# Tuning a minibinder against a carbon-nitrogen hydrolase

The target was a carbon-nitrogen family hydrolase from the Terrabacteria group.

Target sequence: MIRIACAQLHLTKDMEENYHKALLYLHKAKLAGAQLVCFPEGQLSEYTPQYAGLPKENIAIALDHPYIKGFCHACRNEGIIGVFSLTLTWDAQIYSTMMVIDETGCIKAIARKNHIVRAPHFYEQDYFTPGDDGFIVVPTSAGNIGLIVCFDRHYPESFRTLALKGADVAITAVANETTEPLEIFQWELRIPAFQNSFYTVMVNRTGREGVMDFCGQSLVAAPDGTLTALAGVEEELLLANMDYEKSKILRNEKQYLSLRRRDMFEL

Starting binder: MFDRDTIRLTEKEINKILNSEDFKEFLKEAKEIAKSTEDEDEQFEIIHDLIFAYLRNEDFEEVLRAIREKR

This is the structural model for those sequences.
Amino acid sequence: MIRIACAQLHLTKDMEENYHKALLYLHKAKLAGAQLVCFPEGQLSEYTPQYAGLPKENIAIALDHPYIKGFCHACRNEGIIGVFSLTLTWDAQIYSTMMVIDETGCIKAIARKNHIVRAPHFYEQDYFTPGDDGFIVVPTSAGNIGLIVCFDRHYPESFRTLALKGADVAITAVANETTEPLEIFQWELRIPAFQNSFYTVMVNRTGREGVMDFCGQSLVAAPDGTLTALAGVEEELLLANMDYEKSKILRNEKQYLSLRRRDMFEL
Amino acid sequence: MFDRDTIRLTEKEINKILNSEDFKEFLKEAKEIAKSTEDEDEQFEIIHDLIFAYLRNEDFEEVLRAIREKR
């Protein structure tokens, strides 16, 4: 039995404020008995891609930034695994990422967003370089964690790839707006959980940021496709217990992965 | 003065802490204490240890002594 916490947060332009909020929610997650805590897409800043062509350096930090060292220190001090979503700089390139820091303060993995959209209020191509490392599964004391950054979840191949790589849970950090199809967003997590016999988690931001109003409603879906937990529309630390033995039993019973006819798929 | 070990941290309480003059003043003090070292990474380590002591209502002098002895 693994307890996950999803930090559904209102985020601002003030990176230091967002950083301290993340530390306080990490502590709250420890007090709640969670083994891991996850955070929304781009957690250190306002969702700047709502605007076209702004200075992208303002939302990015380097891998050696003191706040990353601070998250490492906090995870070690609390003895909790953190799944963060950070905008990172490498060699003048900027990536939207998810980062796993384990309970010893070690950075275990960084997954870069692969599918980068450009559409009204989602001008992400103006800010982010696409990743080229594919989809990552991270072994931890809290299970094998699959990472999906926001828009990558729209591709069924993303979840299936994580399942084939042995993920127990697929965690997606998102920035979902109230004008989007909320029912569809729930099914986008519930269907892959069912089809792959693993847990899926969506952690969202909430509240007004510039011209966008984020809807919260972070969730955890079980391997049978049912909702284990669903957050409201306001700031919340959403808690759920995940039983990976249930996932293993269903995977053996349903056989969706083992019966695949790979030679029949168009790739 | 609050007993941090017995206070539940609700979302409303977290926002109250973040916006409070008490916490802002504490952060200023923590940053001043951290200037005891020139290394920026060590400064953040000290600040983080002091933030956790603040949340747990621990003795700051003992936390500082432990930090100094590690060096």

Structures and outcomes alike were computed rather than measured, with each substitution's effect inferred from the modelled interface.

## Candidate 1: D3T + T10S

D3T, in the binder's opening loop, and T10S, in its strand, lowered predicted affinity. One removed a negative charge and the other a methyl group. Neither this candidate nor the start could be placed reliably on the target, so contacts offered no explanation. The start remained the baseline.

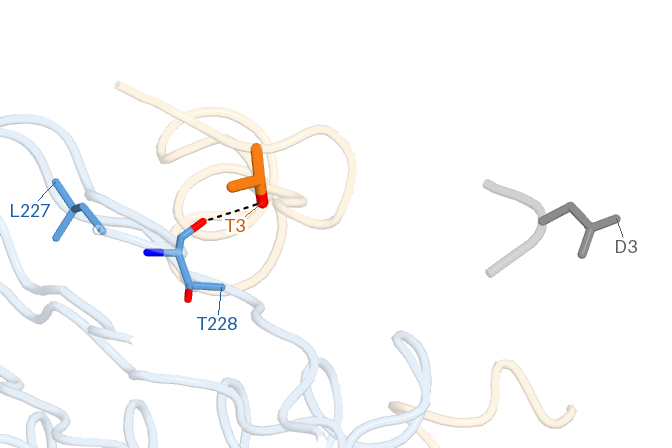
D3T near target L227 and T228, with the old side chain gray, the new one orange and target residues blue. Here and below, any dashes link polar atoms that lie close in one sampled model; the description keeps to bonds found in a majority of the models.

## Candidate 2: L9Y + E11D

Predicted affinity fell with L9Y in the strand and E11D in the first helix. The pair introduced an aromatic ring and shortened an acidic side chain, but the binder's position stayed too uncertain to interpret. Both were dropped.

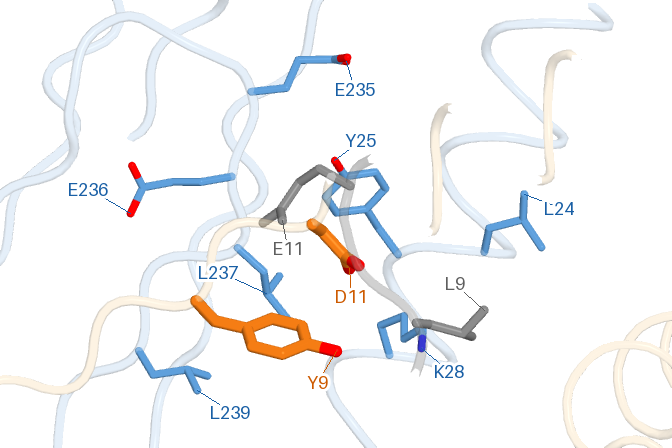
L9Y + E11D, with target residues including Y25, K28, E235 and L237.

## Candidate 3: K31R + F44R + E45R

With K31R in the second helix and F44R + E45R in the third, predicted affinity dropped. The binder became more positive and lost an aromatic ring, though without a dependable complex the cause was unclear. The baseline stood.

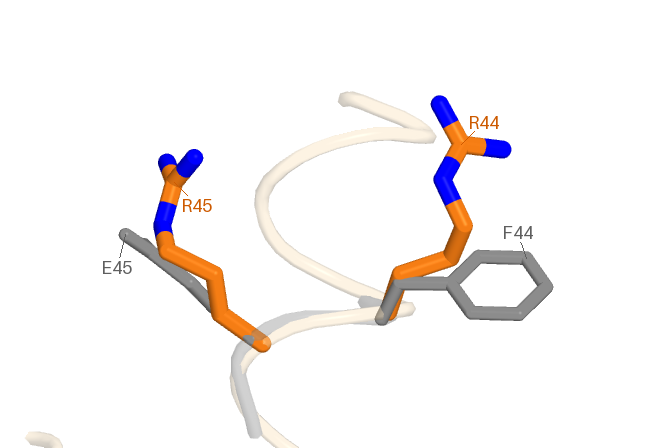
F44R + E45R, with no target residue near enough to draw.

## Candidate 4: F23Y + L55F

F23Y in the second helix and L55F in the third raised predicted affinity sharply. The binder now took up a well-defined position. Its Y23 hydrogen-bonded to target H20, while its F55 lay against L23, L24 and H27 on the same target helix.

Tyrosine supplies a hydroxyl that phenylalanine lacks, and phenylalanine offers a broader nonpolar face than leucine. Either could have anchored the binder, and both entered the baseline.

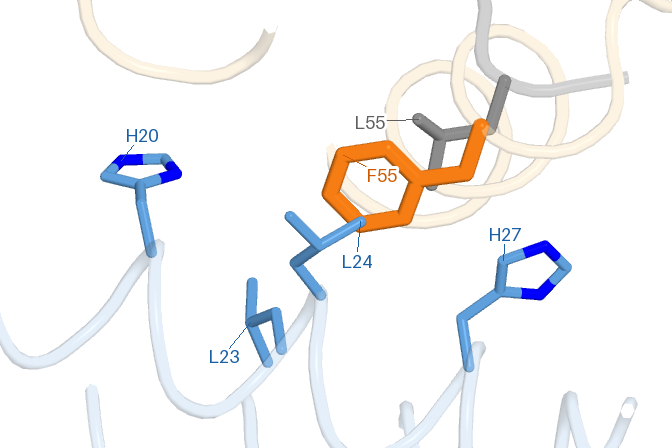
L55F beside target H20, L23, L24 and H27.

## Candidate 5: F2W + E11G + F44H

Combining F2W in the loop, E11G in the first helix and F44H in the third sent predicted affinity far down. Binder F44 had rested on target P66, K69 and G70, whereas binder F2 and E11 had only grazed the surface. A more polar histidine may have suited that patch poorly, but the candidate had no reliable placement to confirm it and was discarded.

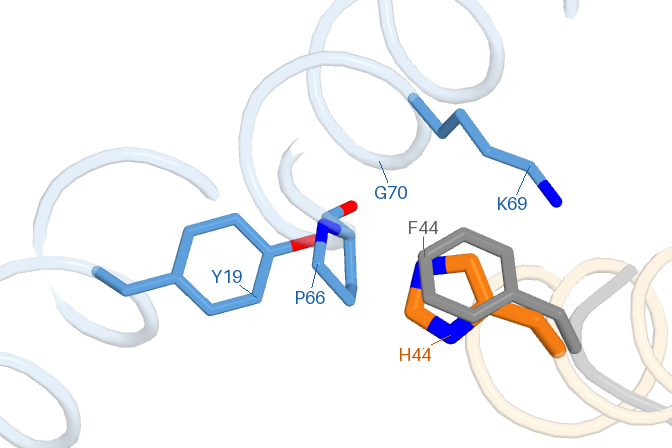
F44H with target Y19, P66, K69 and G70.

## Candidate 6: L9E + K31Q + F52K

Predicted affinity fell steeply for L9E + K31Q + F52K, and none was kept. The strand's L9 had nestled against target Y25, K28 and L237, and the third helix's F52 against target L23, H27, A74, N77 and E78. Binder K31 had only brushed target E16. Burying charges is costly, which may explain why the binder no longer settled in a clear position.

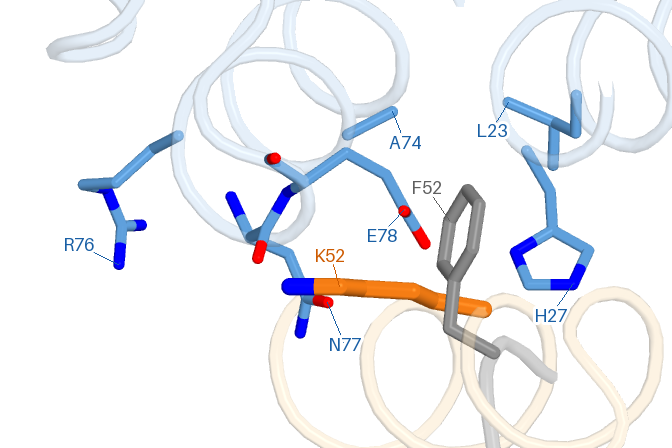
F52K amid target L23, H27, A74, N77 and E78.

## Candidate 7: F44N + E45F + F52M

The third-helix substitutions F44N + E45F + F52M brought a large fall in predicted affinity. Binder N44 found hydrogen bonds to target Y19 and the P66 backbone. However, F45 leaned on target K69 and H73 in place of E45's salt bridge to target R76, and M52 retained only H27 among F52's target partners.

The binder also shifted, breaking its R8 salt bridge to target E236. The new contacts apparently could not repay those losses, and the baseline held.

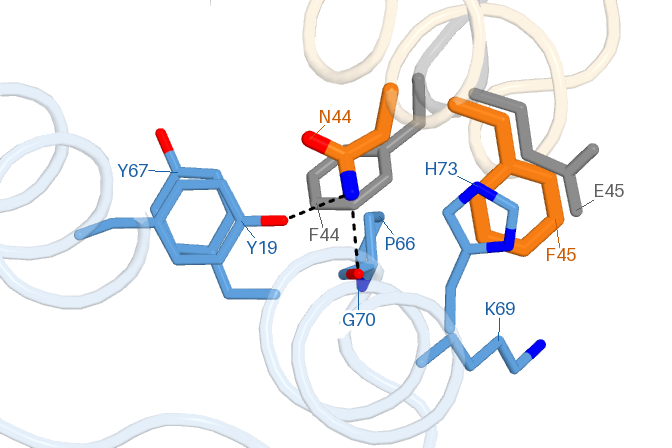
F44N + E45F near target Y19, P66, K69 and H73.

## Candidate 8: L27Y + R56S

L27Y in the second helix and R56S in the third cut predicted affinity heavily and were set aside. Binder L27 had touched target H20, while R56 had hydrogen-bonded to target N77 and formed a salt bridge with E78. Serine lacks arginine's reach and charge, and tyrosine may have crowded the histidine, but the new complex was too uncertain to tell.

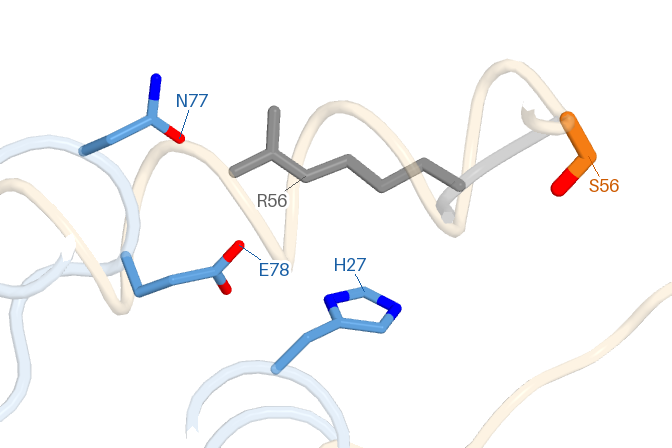
R56S with target H27, N77 and E78.

## Candidate 9: F52R + F55R

Predicted affinity plunged with F52R + F55R in the third helix, leaving the baseline unchanged. Both rings had covered target L23 and H27, and the binder lost its defined placement without them. Flexible, charged arginines were probably a poor match for this leucine-rich surface.

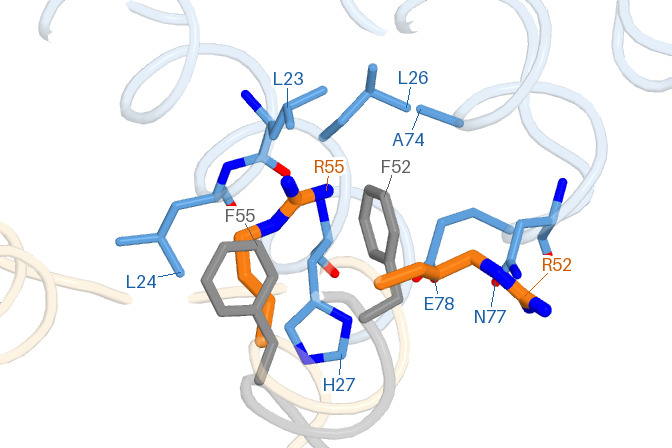
F52R + F55R, with target residues including L23, L24, H27 and E78.

## Candidate 10: L9F + D41E + I51N

L9F in the strand, with D41E + I51N in the third helix, greatly reduced predicted affinity. The substitutions enlarged a residue beside target Y25, lengthened the salt-bridge partner of target K69 and made a contact with target L23 polar. Any could have hurt, and no trustworthy complex emerged to separate them. None went forward.

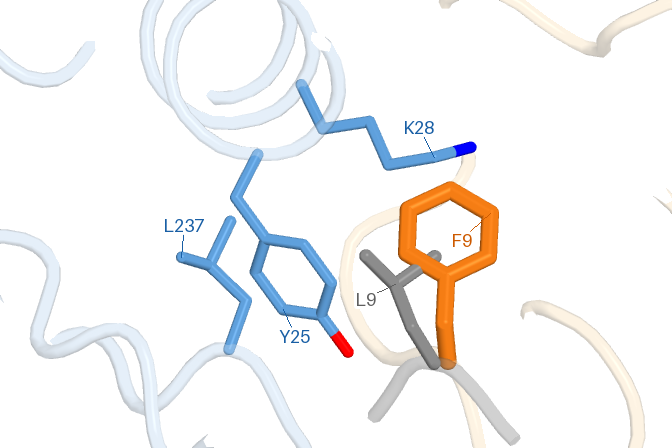
L9F beside target Y25, K28 and L237.

## Candidate 11: I47Y

Predicted affinity rose with I47Y alone, in the third helix, and it joined the baseline. I47 had made no consistent target contact, and Y47 only skimmed target H20. Elsewhere, binder E11 gained a hydrogen bond to target H10 and binder L18 met target H20, while binder I51 left target L23. The benefit may therefore have been indirect, since the tyrosine's own contact explained little.

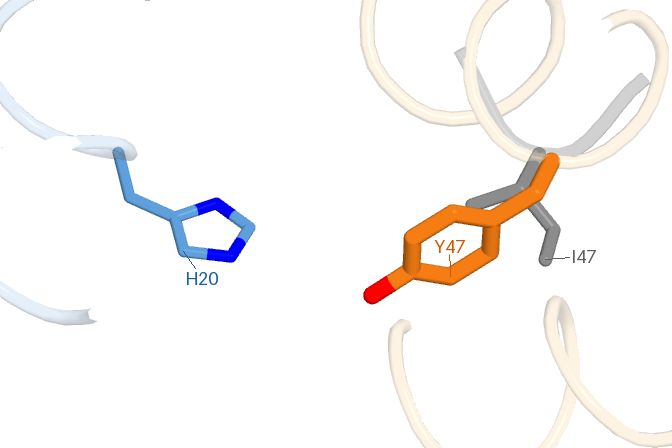
I47Y near target H20.

## Candidate 12: I14N

I14N, in the first helix, lowered predicted affinity and was not retained. The isoleucine had sat against target K21, L24 and Y25. Asparagine kept the latter two and hydrogen-bonded to Y25, but binder I17 lost target L24, and the hydrogen bonds from binder E11 and R56 to target H10 and N77 disappeared. Those scattered losses may have outweighed the new bond.

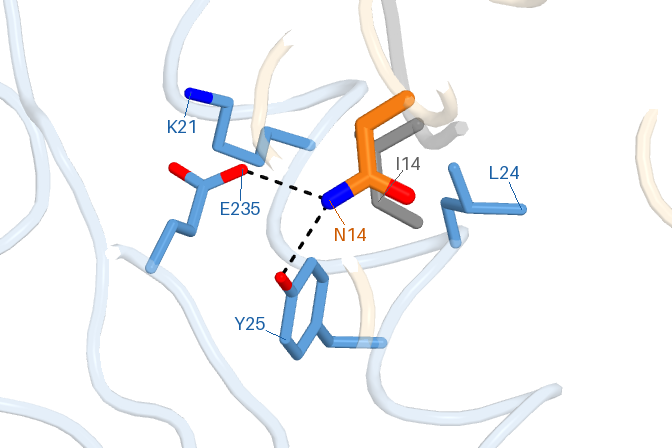
I14N with target K21, L24, Y25 and E235.

## Candidate 13: I7V + I14S

With I7V in the strand and I14S in the first helix, predicted affinity climbed, giving a new baseline. Binder I7 had pressed on target L239, whereas V7 lightly touched A32, L237 and L239. S14 traded isoleucine's packing for a hydrogen bond to target E235, and binder L9 exchanged target L237 for L24.

Position 14 could evidently accept a polar residue. Serine may have fitted better than the larger asparagine, or I7V may have supplied the gain.

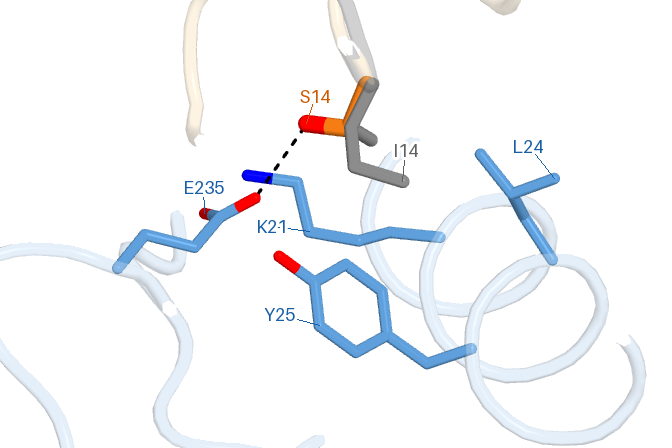
I14S with target K21, L24, Y25 and E235.

## Candidate 14: N19S + Y23M

A steep drop in predicted affinity followed N19S in the first helix and Y23M in the second. Position 19 lost only a faint contact with target E17, but methionine could not reproduce Y23's hydrogen bond to target H20. The binder shifted, and its L9 left target L24 and Y25.

Although binder Y47 now bonded to H20, losing Y23 seemed the likelier cause. Neither substitution was kept.

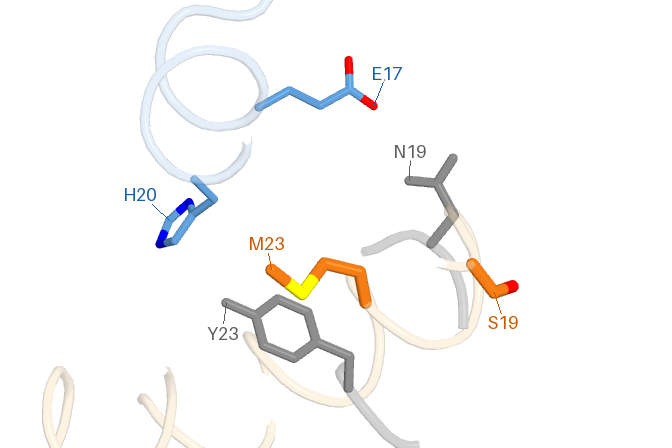
N19S + Y23M near target E17 and H20.

## Candidate 15: T10S + E11G + N15R

T10S in the strand and E11G + N15R in the first helix lifted predicted affinity, and all were kept. Binder E11 had hydrogen-bonded to target H10 but sat near target E235, another negative charge. G11 instead bonded backbone to backbone with E235, and R15 formed a salt bridge to it, where N15 had merely grazed target K21. Position 10 stayed peripheral.

Binder V7 also gained a backbone hydrogen bond with target L239, while binder L9 left target L24 and Y25. Better charge matching plausibly helped, though E11G had also appeared in candidate 5 and could not be credited alone.

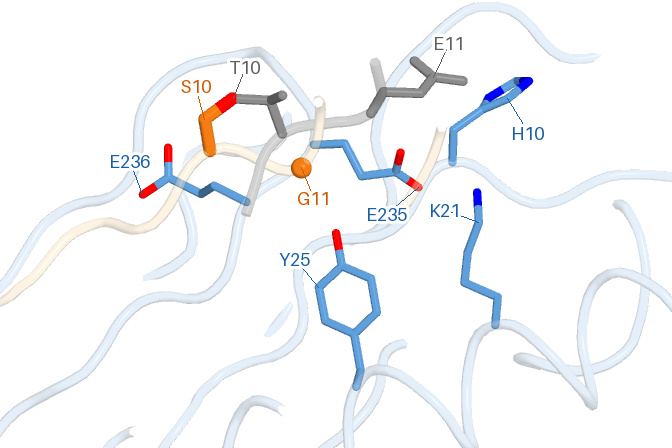
T10S + E11G, with target residues including H10, E235 and E236.

## The resulting design

Candidate 15 was the best overall, with predicted affinity far above the start. It carried I7V + T10S + E11G + I14S + N15R + F23Y + I47Y + L55F.

Final binder: MFDRDTVRLSGKESRKILNSEDYKEFLKEAKEIAKSTEDEDEQFEIYHDLIFAYFRNEDFEEVLRAIREKR

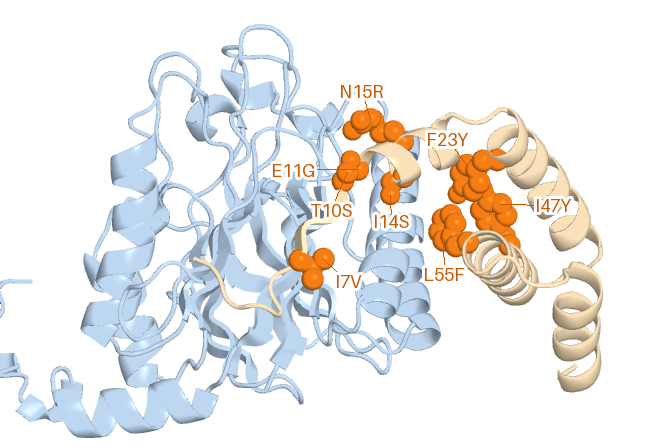
The whole final complex, with the target pale blue, the binder pale orange and side chains that differ from the start as orange spheres.

## What this target wants from a binder

The predictions favored aromatic side chains against the target's helices: binder F52 and F55 over target L23 and H27, F44 beside target P66 and G70, and Y23 hydrogen-bonding to target H20. Tyrosine at binder position 47 also helped, the only gain traced to a single substitution. Around these, binder D41, E45 and R56 complemented the charges of target K69, R76 and E78.

Along the target's strand, they favored nonpolar binder V7 and L9 pairing backbones with target L239 and L237, with small residues at binder positions 11 and 14 and a positive R15 facing target E235.

They disfavored charged or polar replacements for the phenylalanines at 44, 52 and 55, asparagine at 14, and the removal of Y23's hydrogen bond or the salt bridges at 45 and 56. Most of these warnings came from grouped substitutions, so each position's share remained uncertain.